Questions and answers on a nanobody against a DUF3861 domain-containing protein

The target is a DUF3861 domain-containing protein from Alphaproteobacteria, and the binder is a nanobody of 116 residues. Everything told here, structures and outcomes alike, is a computed prediction; no assay stands behind it. The chemical problem is a mixed surface. Target residues A63, L66, M67, F79, I82, G83 and M86 form a greasy patch on and between helices, while K36, K44, R68, R70, K87 and K90 surround it with positive charge. H31, D32 and E64 add polar spots. A binder has to fill the patch and still satisfy its charged rim. Each design below carries one mutation and is compared with the parent sequence, meaning the best design so far. Residues are numbered straight along each chain shown, not by an antibody scheme.

Target sequence: MAHTYRVTVERLEGGVPSAADEALVFQTTNHDDLFKILSAVRQKQLLAEDETAEFTIGLKLFAEVLMRHRADPPFKELFPHIGSFMKSLKR
Starting design, the first parent sequence: QVQLQESGGGLVQAGGSLRLSCAASGNIEGIMYMGWYRQAPGKEREFVAGIIDEYTSYADSVKGRFTISRDNAKNTVYLQMNSLKPEDTAVYYCAAIKSEWWDEYWGQGTQVTVSS

The two are predicted to dock like this:
Amino acid sequence: MAHTYRVTVERLEGGVPSAADEALVFQTTNHDDLFKILSAVRQKQLLAEDETAEFTIGLKLFAEVLMRHRADPPFKELFPHIGSFMKSLKR
Amino acid sequence: QVQLQESGGGLVQAGGSLRLSCAASGNIEGIMYMGWYRQAPGKEREFVAGIIDEYTSYADSVKGRFTISRDNAKNTVYLQMNSLKPEDTAVYYCAAIKSEWWDEYWGQGTQVTVSS
Repeated sequence: MAHTYRVTVERLEGGVPSAADEALVFQTTNHDDLFKILSAVRQKQLLAEDETAEFTIGLKLFAEVLMRHRADPPFKELFPHIGSFMKSLKR
Repeated sequence: QVQLQESGGGLVQAGGSLRLSCAASGNIEGIMYMGWYRQAPGKEREFVAGIIDEYTSYADSVKGRFTISRDNAKNTVYLQMNSLKPEDTAVYYCAAIKSEWWDEYWGQGTQVTVSS
């Protein structure tokens, strides 16, 4: 069963949302519980704490889209390398 | 511990059709992707078609001739192969990928032979 998320990206200026730019807001569906994956990545201790969320969210959002387009350039050529990376990361 | 069982292969004349099935059983929770691959003698295994939810993808060599579909209630994926050519002769493998870490599971394969 897929999980649906809202993603908000806000430019910060001086630690507060920029008045000059609207936030990017979009919904996405992922086959994973991203918070469970975040916990799993954190437990592997491969990254600094502040990098763990950045890496995990980036990875899983990218991977979901990549899988949908795995047969099409330019994604096709990347797919097997991401697959190998995922296997390495599971350890 | 996902088992994939292909069926529906066989011998068919060029221009004919076959429908392959792949049933998944065992620990099937988390399967996000199912697909078909093929390997002809002396060649590397190549992608044929894949499905994730309602999204399908096809190798250029089979677009317009092959159709992948899924029956979620039966955990079964199908490959309808029309307008078959001798070049489609291969062992066809079913594959499944789980979402969390992209673990791959493969069937034993089913032979498809297309005669002139």

1. Problem: S99 sits in CDR3 of the binder. Its side chain packs against target H31 and hydrogen-bonds to D32, and its backbone hydrogen-bonds to K60. Might the S99A variant be expected to bind the target more poorly?
Solution: No; it is predicted to bind better, and S99A joins the parent sequence. A99 still packs on H31 and keeps the backbone bond to K60, but the bond to D32 is gone. Nearby, W101 now reaches I37, while W102 loses L66. Perhaps the small polar group gains too little from D32 to repay its loss of water.

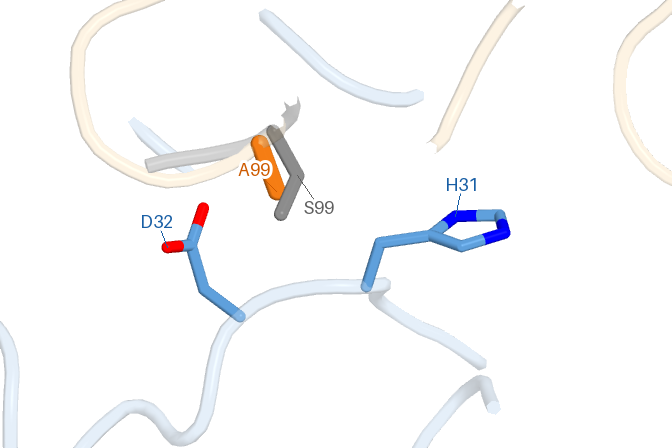
Close-up of S99A, with the old side chain in gray, the new one in orange and target residues H31 and D32 in blue. In every panel, a dashed line is a polar contact in that particular model; the text goes by what most predictions agree on, which may be fewer bonds.

2. Problem: M32, in CDR1, lays a flexible, greasy side chain on target residues H31 and M67. Tryptophan is greasy too, but much larger. Would M32W disrupt binding to the target?
Solution: Yes, binding is predicted to be badly disrupted, and the parent sequence stays as it is. W32 actually gains contacts, packing on A63 and E64 as well as H31 and M67, and hydrogen-bonding to H31. Yet the neighboring I52 loses its packing on H31 and R68. The likely reason is bulk: the large ring seems to gain its own contacts at its neighbor's expense.

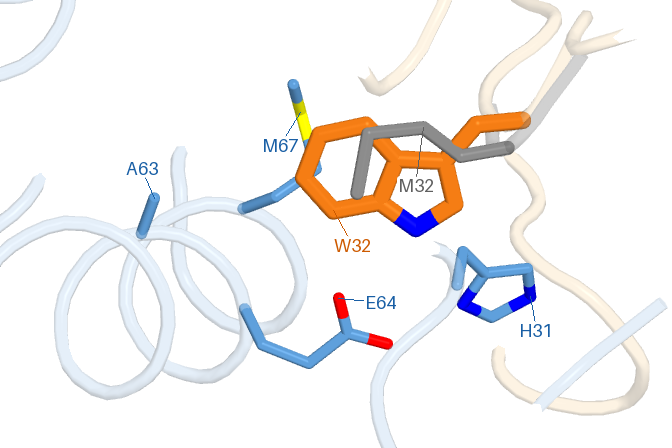
Close-up of M32W with target residues H31, A63, E64 and M67.

3. Problem: I97, in CDR3, packs on target M67 at the edge of the greasy patch. Leucine has the same atoms, branched at a different point. True or false: I97L makes the binder a weaker binder of the target.
Solution: True, by prediction; it becomes weaker, and the parent sequence is unchanged. L97 packs on M67 just as I97 does, so the contacts do not explain the loss. A difference in side-chain shape is the only plain chemical clue.

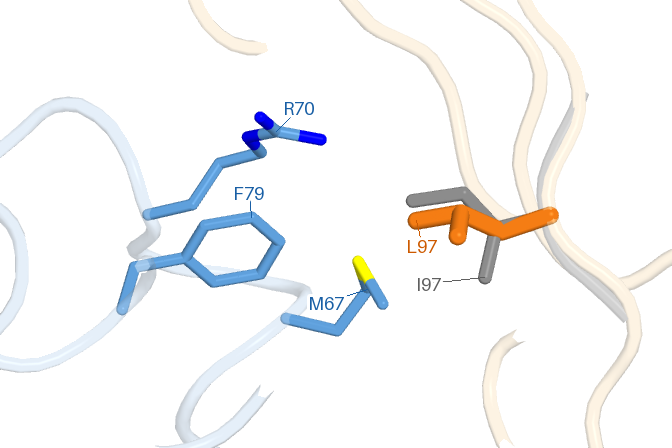
Close-up of I97L with target residues M67, R70 and F79.

4. Problem: I52, in CDR2, packs on target residues H31, M67 and R68, where a greasy surface meets a charged one. Methionine is also greasy, but longer and unbranched. Would I52M help or hurt the interaction with the target?
Solution: Help, according to the prediction, and I52M joins S99A in the parent sequence. M52 touches the same three residues. Elsewhere, the binder's E104 gains a salt bridge with K87, while A99 loses its backbone hydrogen bond to K60. A flexible, uncharged chain probably suits this mixed surface, though the contact list alone does not prove it.

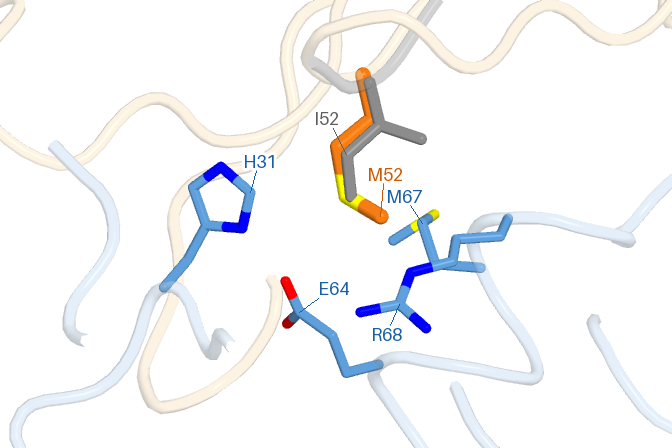
Close-up of I52M with target residues H31, E64, M67 and R68.

5. Problem: I97 comes up again, still packing on target M67. This time the replacement is long and positively charged. Before I put I97R on the order sheet, tell me: does it hurt binding to the target?
Solution: Yes, predicted binding suffers, and I97 stays. R97 gives up M67 and packs on F79 instead. A99 regains its backbone hydrogen bond to K60, but the salt bridge between E104 and target K87 disappears. The likely reason is that a charged group is poorly placed against a greasy patch with a positive rim.

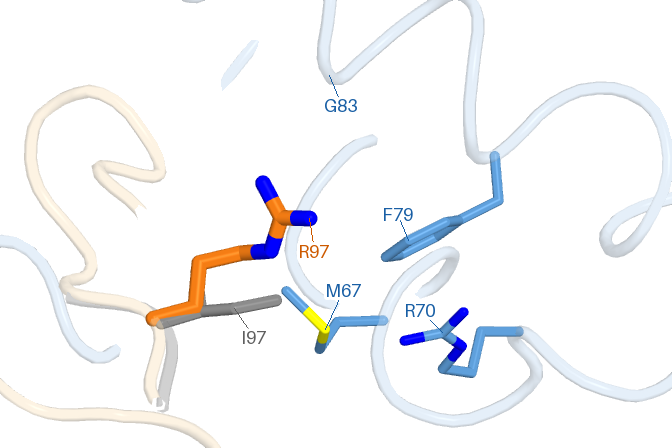
Close-up of I97R with target residues M67, R70, F79 and G83.

6. Problem: Y55, in CDR2, packs its aromatic ring on target R68. Isoleucine is greasy but smaller, with no ring and no hydroxyl. Does Y55I weaken the interaction between the binder and the target?
Solution: Yes, it is predicted to weaken the interaction severely, so Y55 remains. I55 still packs on R68, and M52, I97 and W102 pick up contacts with E64, F79 and L66 respectively. F47 loses its packing on R70. The loss probably reflects the missing ring, since an aromatic face is a good partner for a positive arginine.

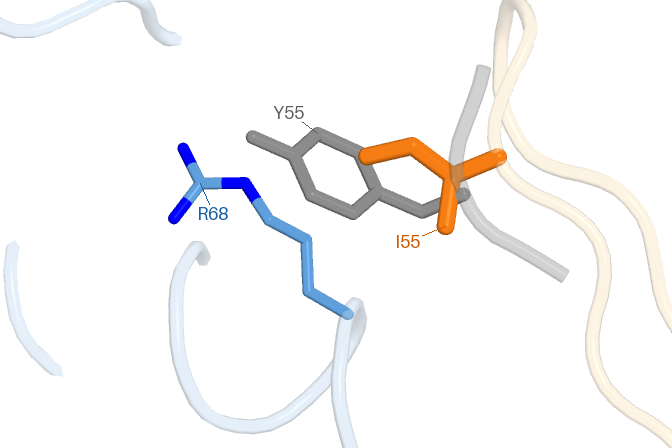
Close-up of Y55I with target residue R68.

7. Problem: Y33, in CDR1, packs on target residues M67 and R70. Glutamate swaps the ring for a shorter, negatively charged chain. Might the Y33E variant be expected to bind the target more poorly?
Solution: No; it should bind better, the prediction says, and the parent sequence now carries S99A, I52M and Y33E. E33 still packs on M67 and R70 and adds a salt bridge with R70. A polar group able to pair with arginine is the likely advantage; this design alone cannot say whether the full charge is needed.

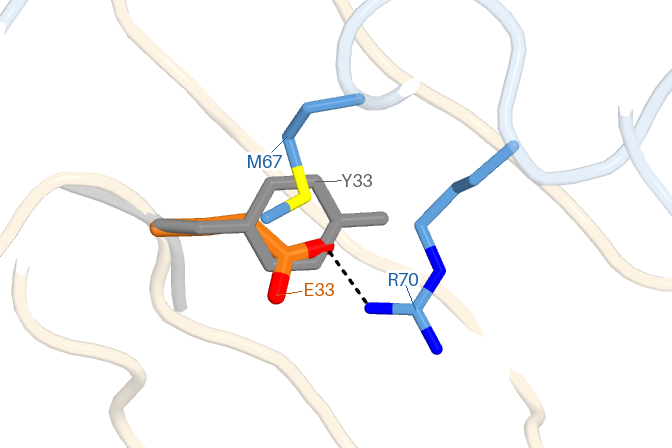
Close-up of Y33E with target residues M67 and R70.

8. Problem: W101, in CDR3, spreads over target residues I37, A40, K44, L89 and K90. Tyrosine keeps an aromatic ring but is smaller. Would W101Y disrupt binding to the target?
Solution: No, predicted binding looks undisturbed, and the parent sequence keeps W101. Y101 loses A40 but holds the other four, and its backbone gains a hydrogen bond with the backbone of K87. W102 also gains a backbone hydrogen bond to K87, and E104 packs on that residue. An aromatic ring of either size seems to cover this surface.

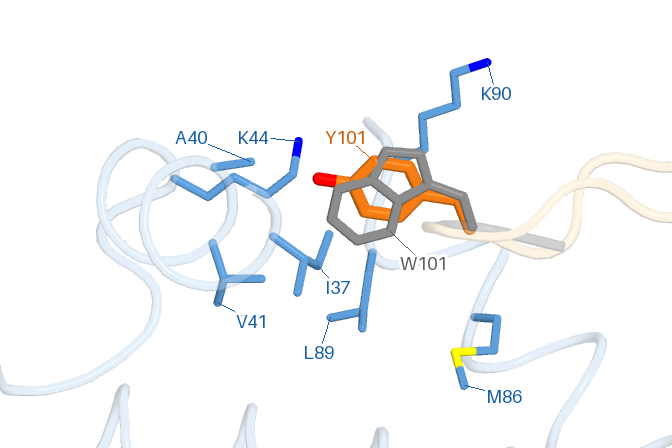
Close-up of W101Y with target residues I37, A40, V41, K44, M86, L89 and K90.

9. Problem: W102, in CDR3, fills the greasy patch, packing on target residues A63, M67, F79, I82, G83 and M86. Leucine is greasy but far smaller. True or false: W102L makes the binder a weaker binder of the target.
Solution: True; it is predicted to become much weaker, and W102 stays. L102 packs only on I82 and M86. A99 gains a backbone hydrogen bond to K60. The likely reason is size, as leucine leaves much of the patch uncovered.

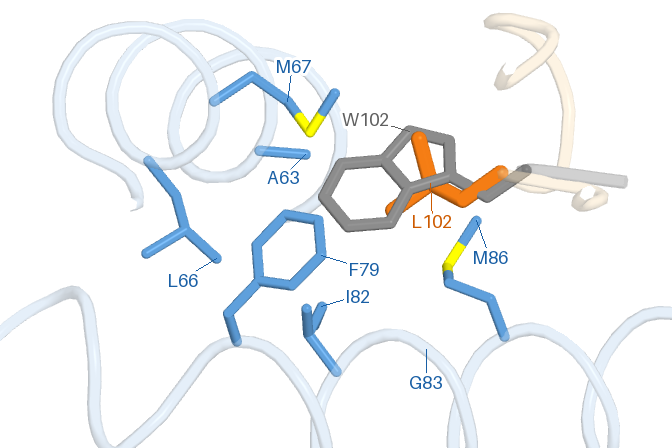
Close-up of W102L with target residues A63, L66, M67, F79, I82, G83 and M86.

10. Problem: A99, the alanine carried forward earlier, packs on target H31. Arginine would put a long positive chain near D32. Would A99R help or hurt the interaction with the target?
Solution: Neither, really; predicted binding is about the same, and A99 is kept. R99 packs on both H31 and D32, but no salt bridge forms in the model. F47 gains packing on A71, and W102 gains a backbone hydrogen bond to K87. Perhaps the extra contact only offsets the cost of holding a long, flexible chain in place.

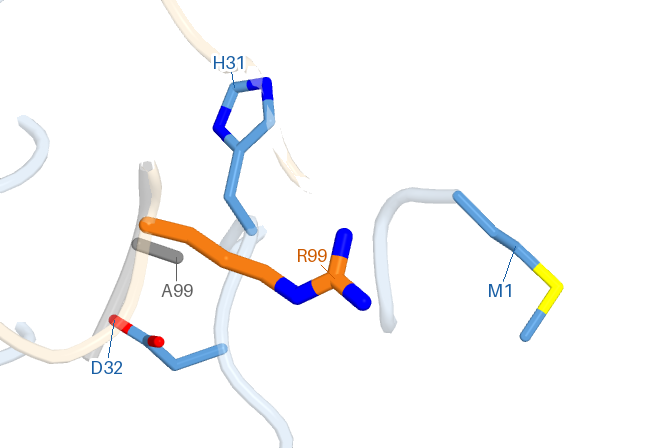
Close-up of A99R with target residues M1, H31 and D32.

11. Problem: M32 still packs on target residues H31 and M67. Histidine is more polar and can hydrogen-bond. Before I put M32H on the order sheet, tell me: does it hurt binding to the target?
Solution: Yes, binding is predicted to suffer, and M32 stays. H32 keeps both packing contacts and adds hydrogen bonds to H31 and E64, while the salt bridge between the binder's E100 and target K36 is lost. The new polar contacts apparently do not repay the loss of a flexible, greasy side chain.

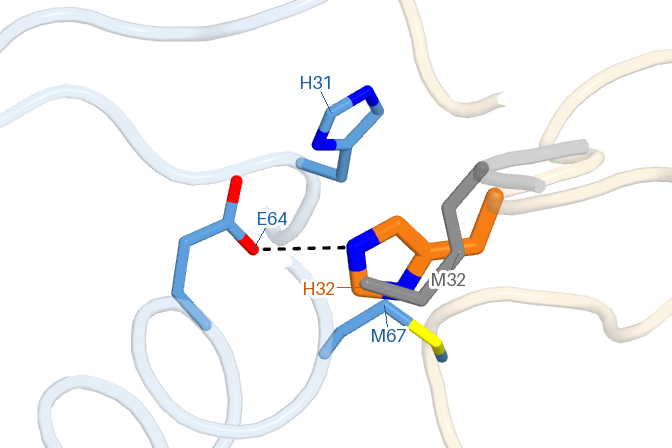
Close-up of M32H with target residues H31, E64 and M67.

12. Problem: W102 still covers A63, M67, F79, I82, G83 and M86 on the target. Methionine is long and greasy but has no ring. Does W102M weaken the interaction between the binder and the target?
Solution: Yes, the interaction is predicted to weaken, and W102 stays again. M102 holds M67, F79, I82 and M86 but loses A63 and G83, and E100 loses its salt bridge with K36. Greasy character alone seems insufficient; the patch likely needs the tryptophan's breadth.

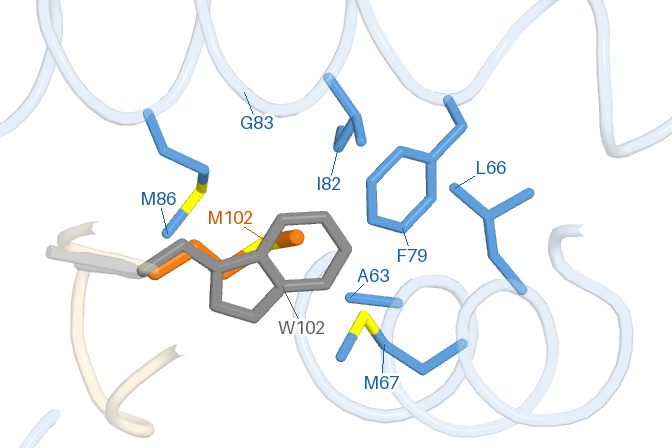
Close-up of W102M with target residues A63, L66, M67, F79, I82, G83 and M86.

13. Problem: E33 packs on target residues M67 and R70 and forms a salt bridge with R70. Glutamine has nearly the same shape without the charge. Might the E33Q variant be expected to bind the target more poorly?
Solution: No; predicted binding is similar, and the parent sequence keeps E33. Q33 packs on M67 and replaces the salt bridge with a hydrogen bond to R70. S57 gains a hydrogen bond to the backbone of R68. A polar partner for R70 seems to be enough, with or without full charge.

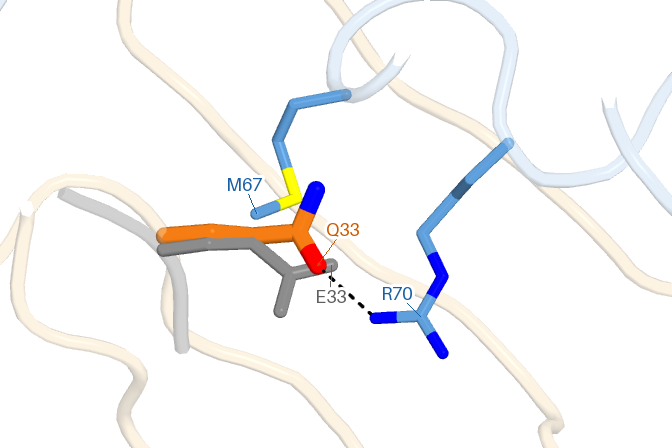
Close-up of E33Q with target residues M67 and R70.

14. Problem: M52 packs on target residues H31, M67 and R68. Serine is short and polar. Would M52S disrupt binding to the target?
Solution: Yes, binding is predicted to be disrupted, and M52 stays. S52 drops all three packing contacts for one hydrogen bond to H31. Y55 gains M67, F47 gains A71 and A99 regains its backbone bond to K60, but D53 loses its hydrogen bond to H31, E33 its packing on R70 and E100 its salt bridge with K36. Serine is probably too short to cover this surface.

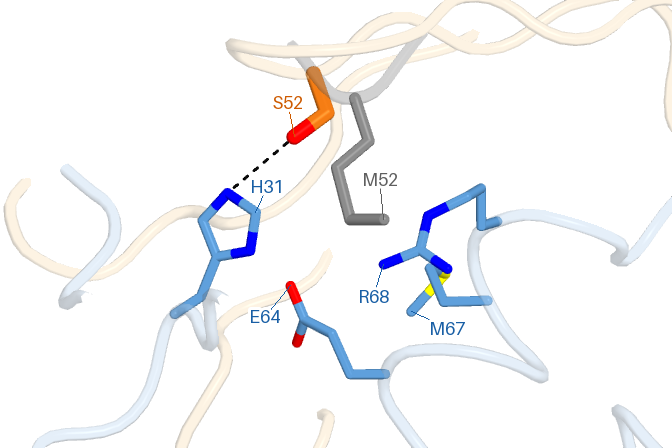
Close-up of M52S with target residues H31, E64, M67 and R68.

15. Problem: I31, in CDR1, lies at the margin of the interface, with only a glancing approach to target H31. True or false: I31L makes the binder a weaker binder of the target.
Solution: False; its predicted binding barely shifts, and I31 is kept. L31 is just as marginal, and the one change elsewhere is F47 packing on A71. A swap between similar greasy residues so far from the main contacts would likely matter little.

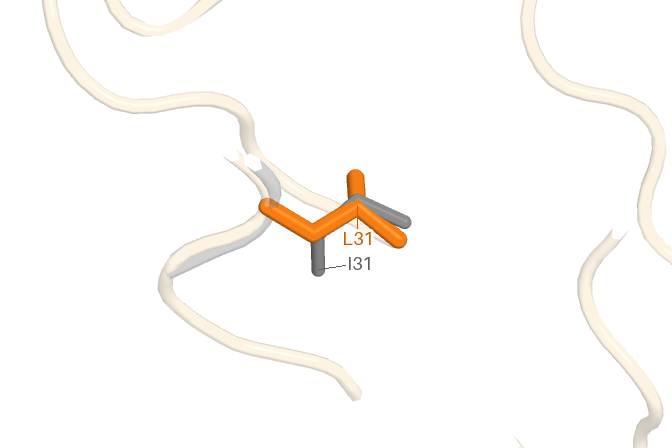
Close-up of I31L, where no target residue is close enough to be drawn.

16. Problem: M52 still packs on target residues H31, M67 and R68, with acidic E64 nearby. Arginine is long enough to reach, and positively charged. Would M52R help or hurt the interaction with the target?
Solution: Hurt, and by a wide margin in the prediction, so the parent sequence stands. R52 keeps all three packing contacts and gains a salt bridge with E64, but it also brings its charge close to that of R68. E33 loses M67, and E100 loses both its backbone bond to D32 and its salt bridge with K36, though A99 regains its backbone bond to K60. Repulsion from R68 is a plausible part of the cost.

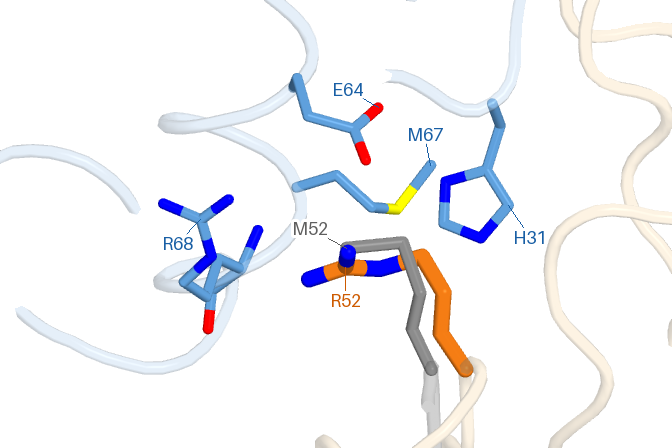
Close-up of M52R with target residues H31, E64, M67 and R68.

The best design overall is therefore the parent sequence carrying S99A, I52M and Y33E. It is predicted to bind far better than the starting design, in a pose the model holds with confidence.

Final design: QVQLQESGGGLVQAGGSLRLSCAASGNIEGIMEMGWYRQAPGKEREFVAGIMDEYTSYADSVKGRFTISRDNAKNTVYLQMNSLKPEDTAVYYCAAIKAEWWDEYWGQGTQVTVSS

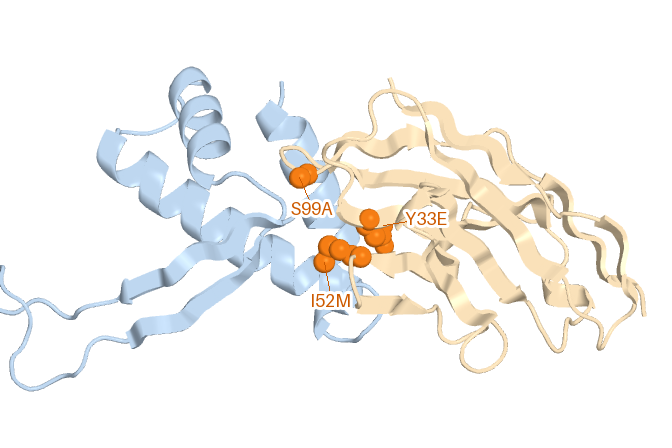
The whole final complex, with the target in pale blue, the binder in pale orange and the side chains that differ from the start as orange spheres.

What does this target want from a binder? The predictions favor a broad, greasy anchor at position 102: tryptophan covers the patch around M67, F79, I82 and M86, and neither leucine nor methionine replaces it. Beside it, position 101 wants an aromatic ring, and tryptophan and tyrosine serve about equally well. Position 97 favors isoleucine, since both leucine and arginine lose there, although the leucine result is not explained by contacts.

Along the rim, position 52 wants a long, flexible, uncharged chain. Methionine is favored over isoleucine, serine is too short, and arginine fares worst. Position 32 also favors methionine over tryptophan or histidine, even though both of those gain contacts, so a longer contact list is no guarantee. Position 55 favors tyrosine over isoleucine against R68, the only swap tried there. Position 33 wants a polar partner for R70, either glutamate or glutamine. Position 99 does well with alanine and tolerates arginine, and position 31 hardly matters between isoleucine and leucine.

The model also pairs the binder's E100 with K36 and D103 with K90, which suits a positive rim, but no design changes either acid directly, so their worth remains untested. What the predictions advise against is shrinking the anchor at 102, crowding position 32, and placing positive charge at 52 or 97.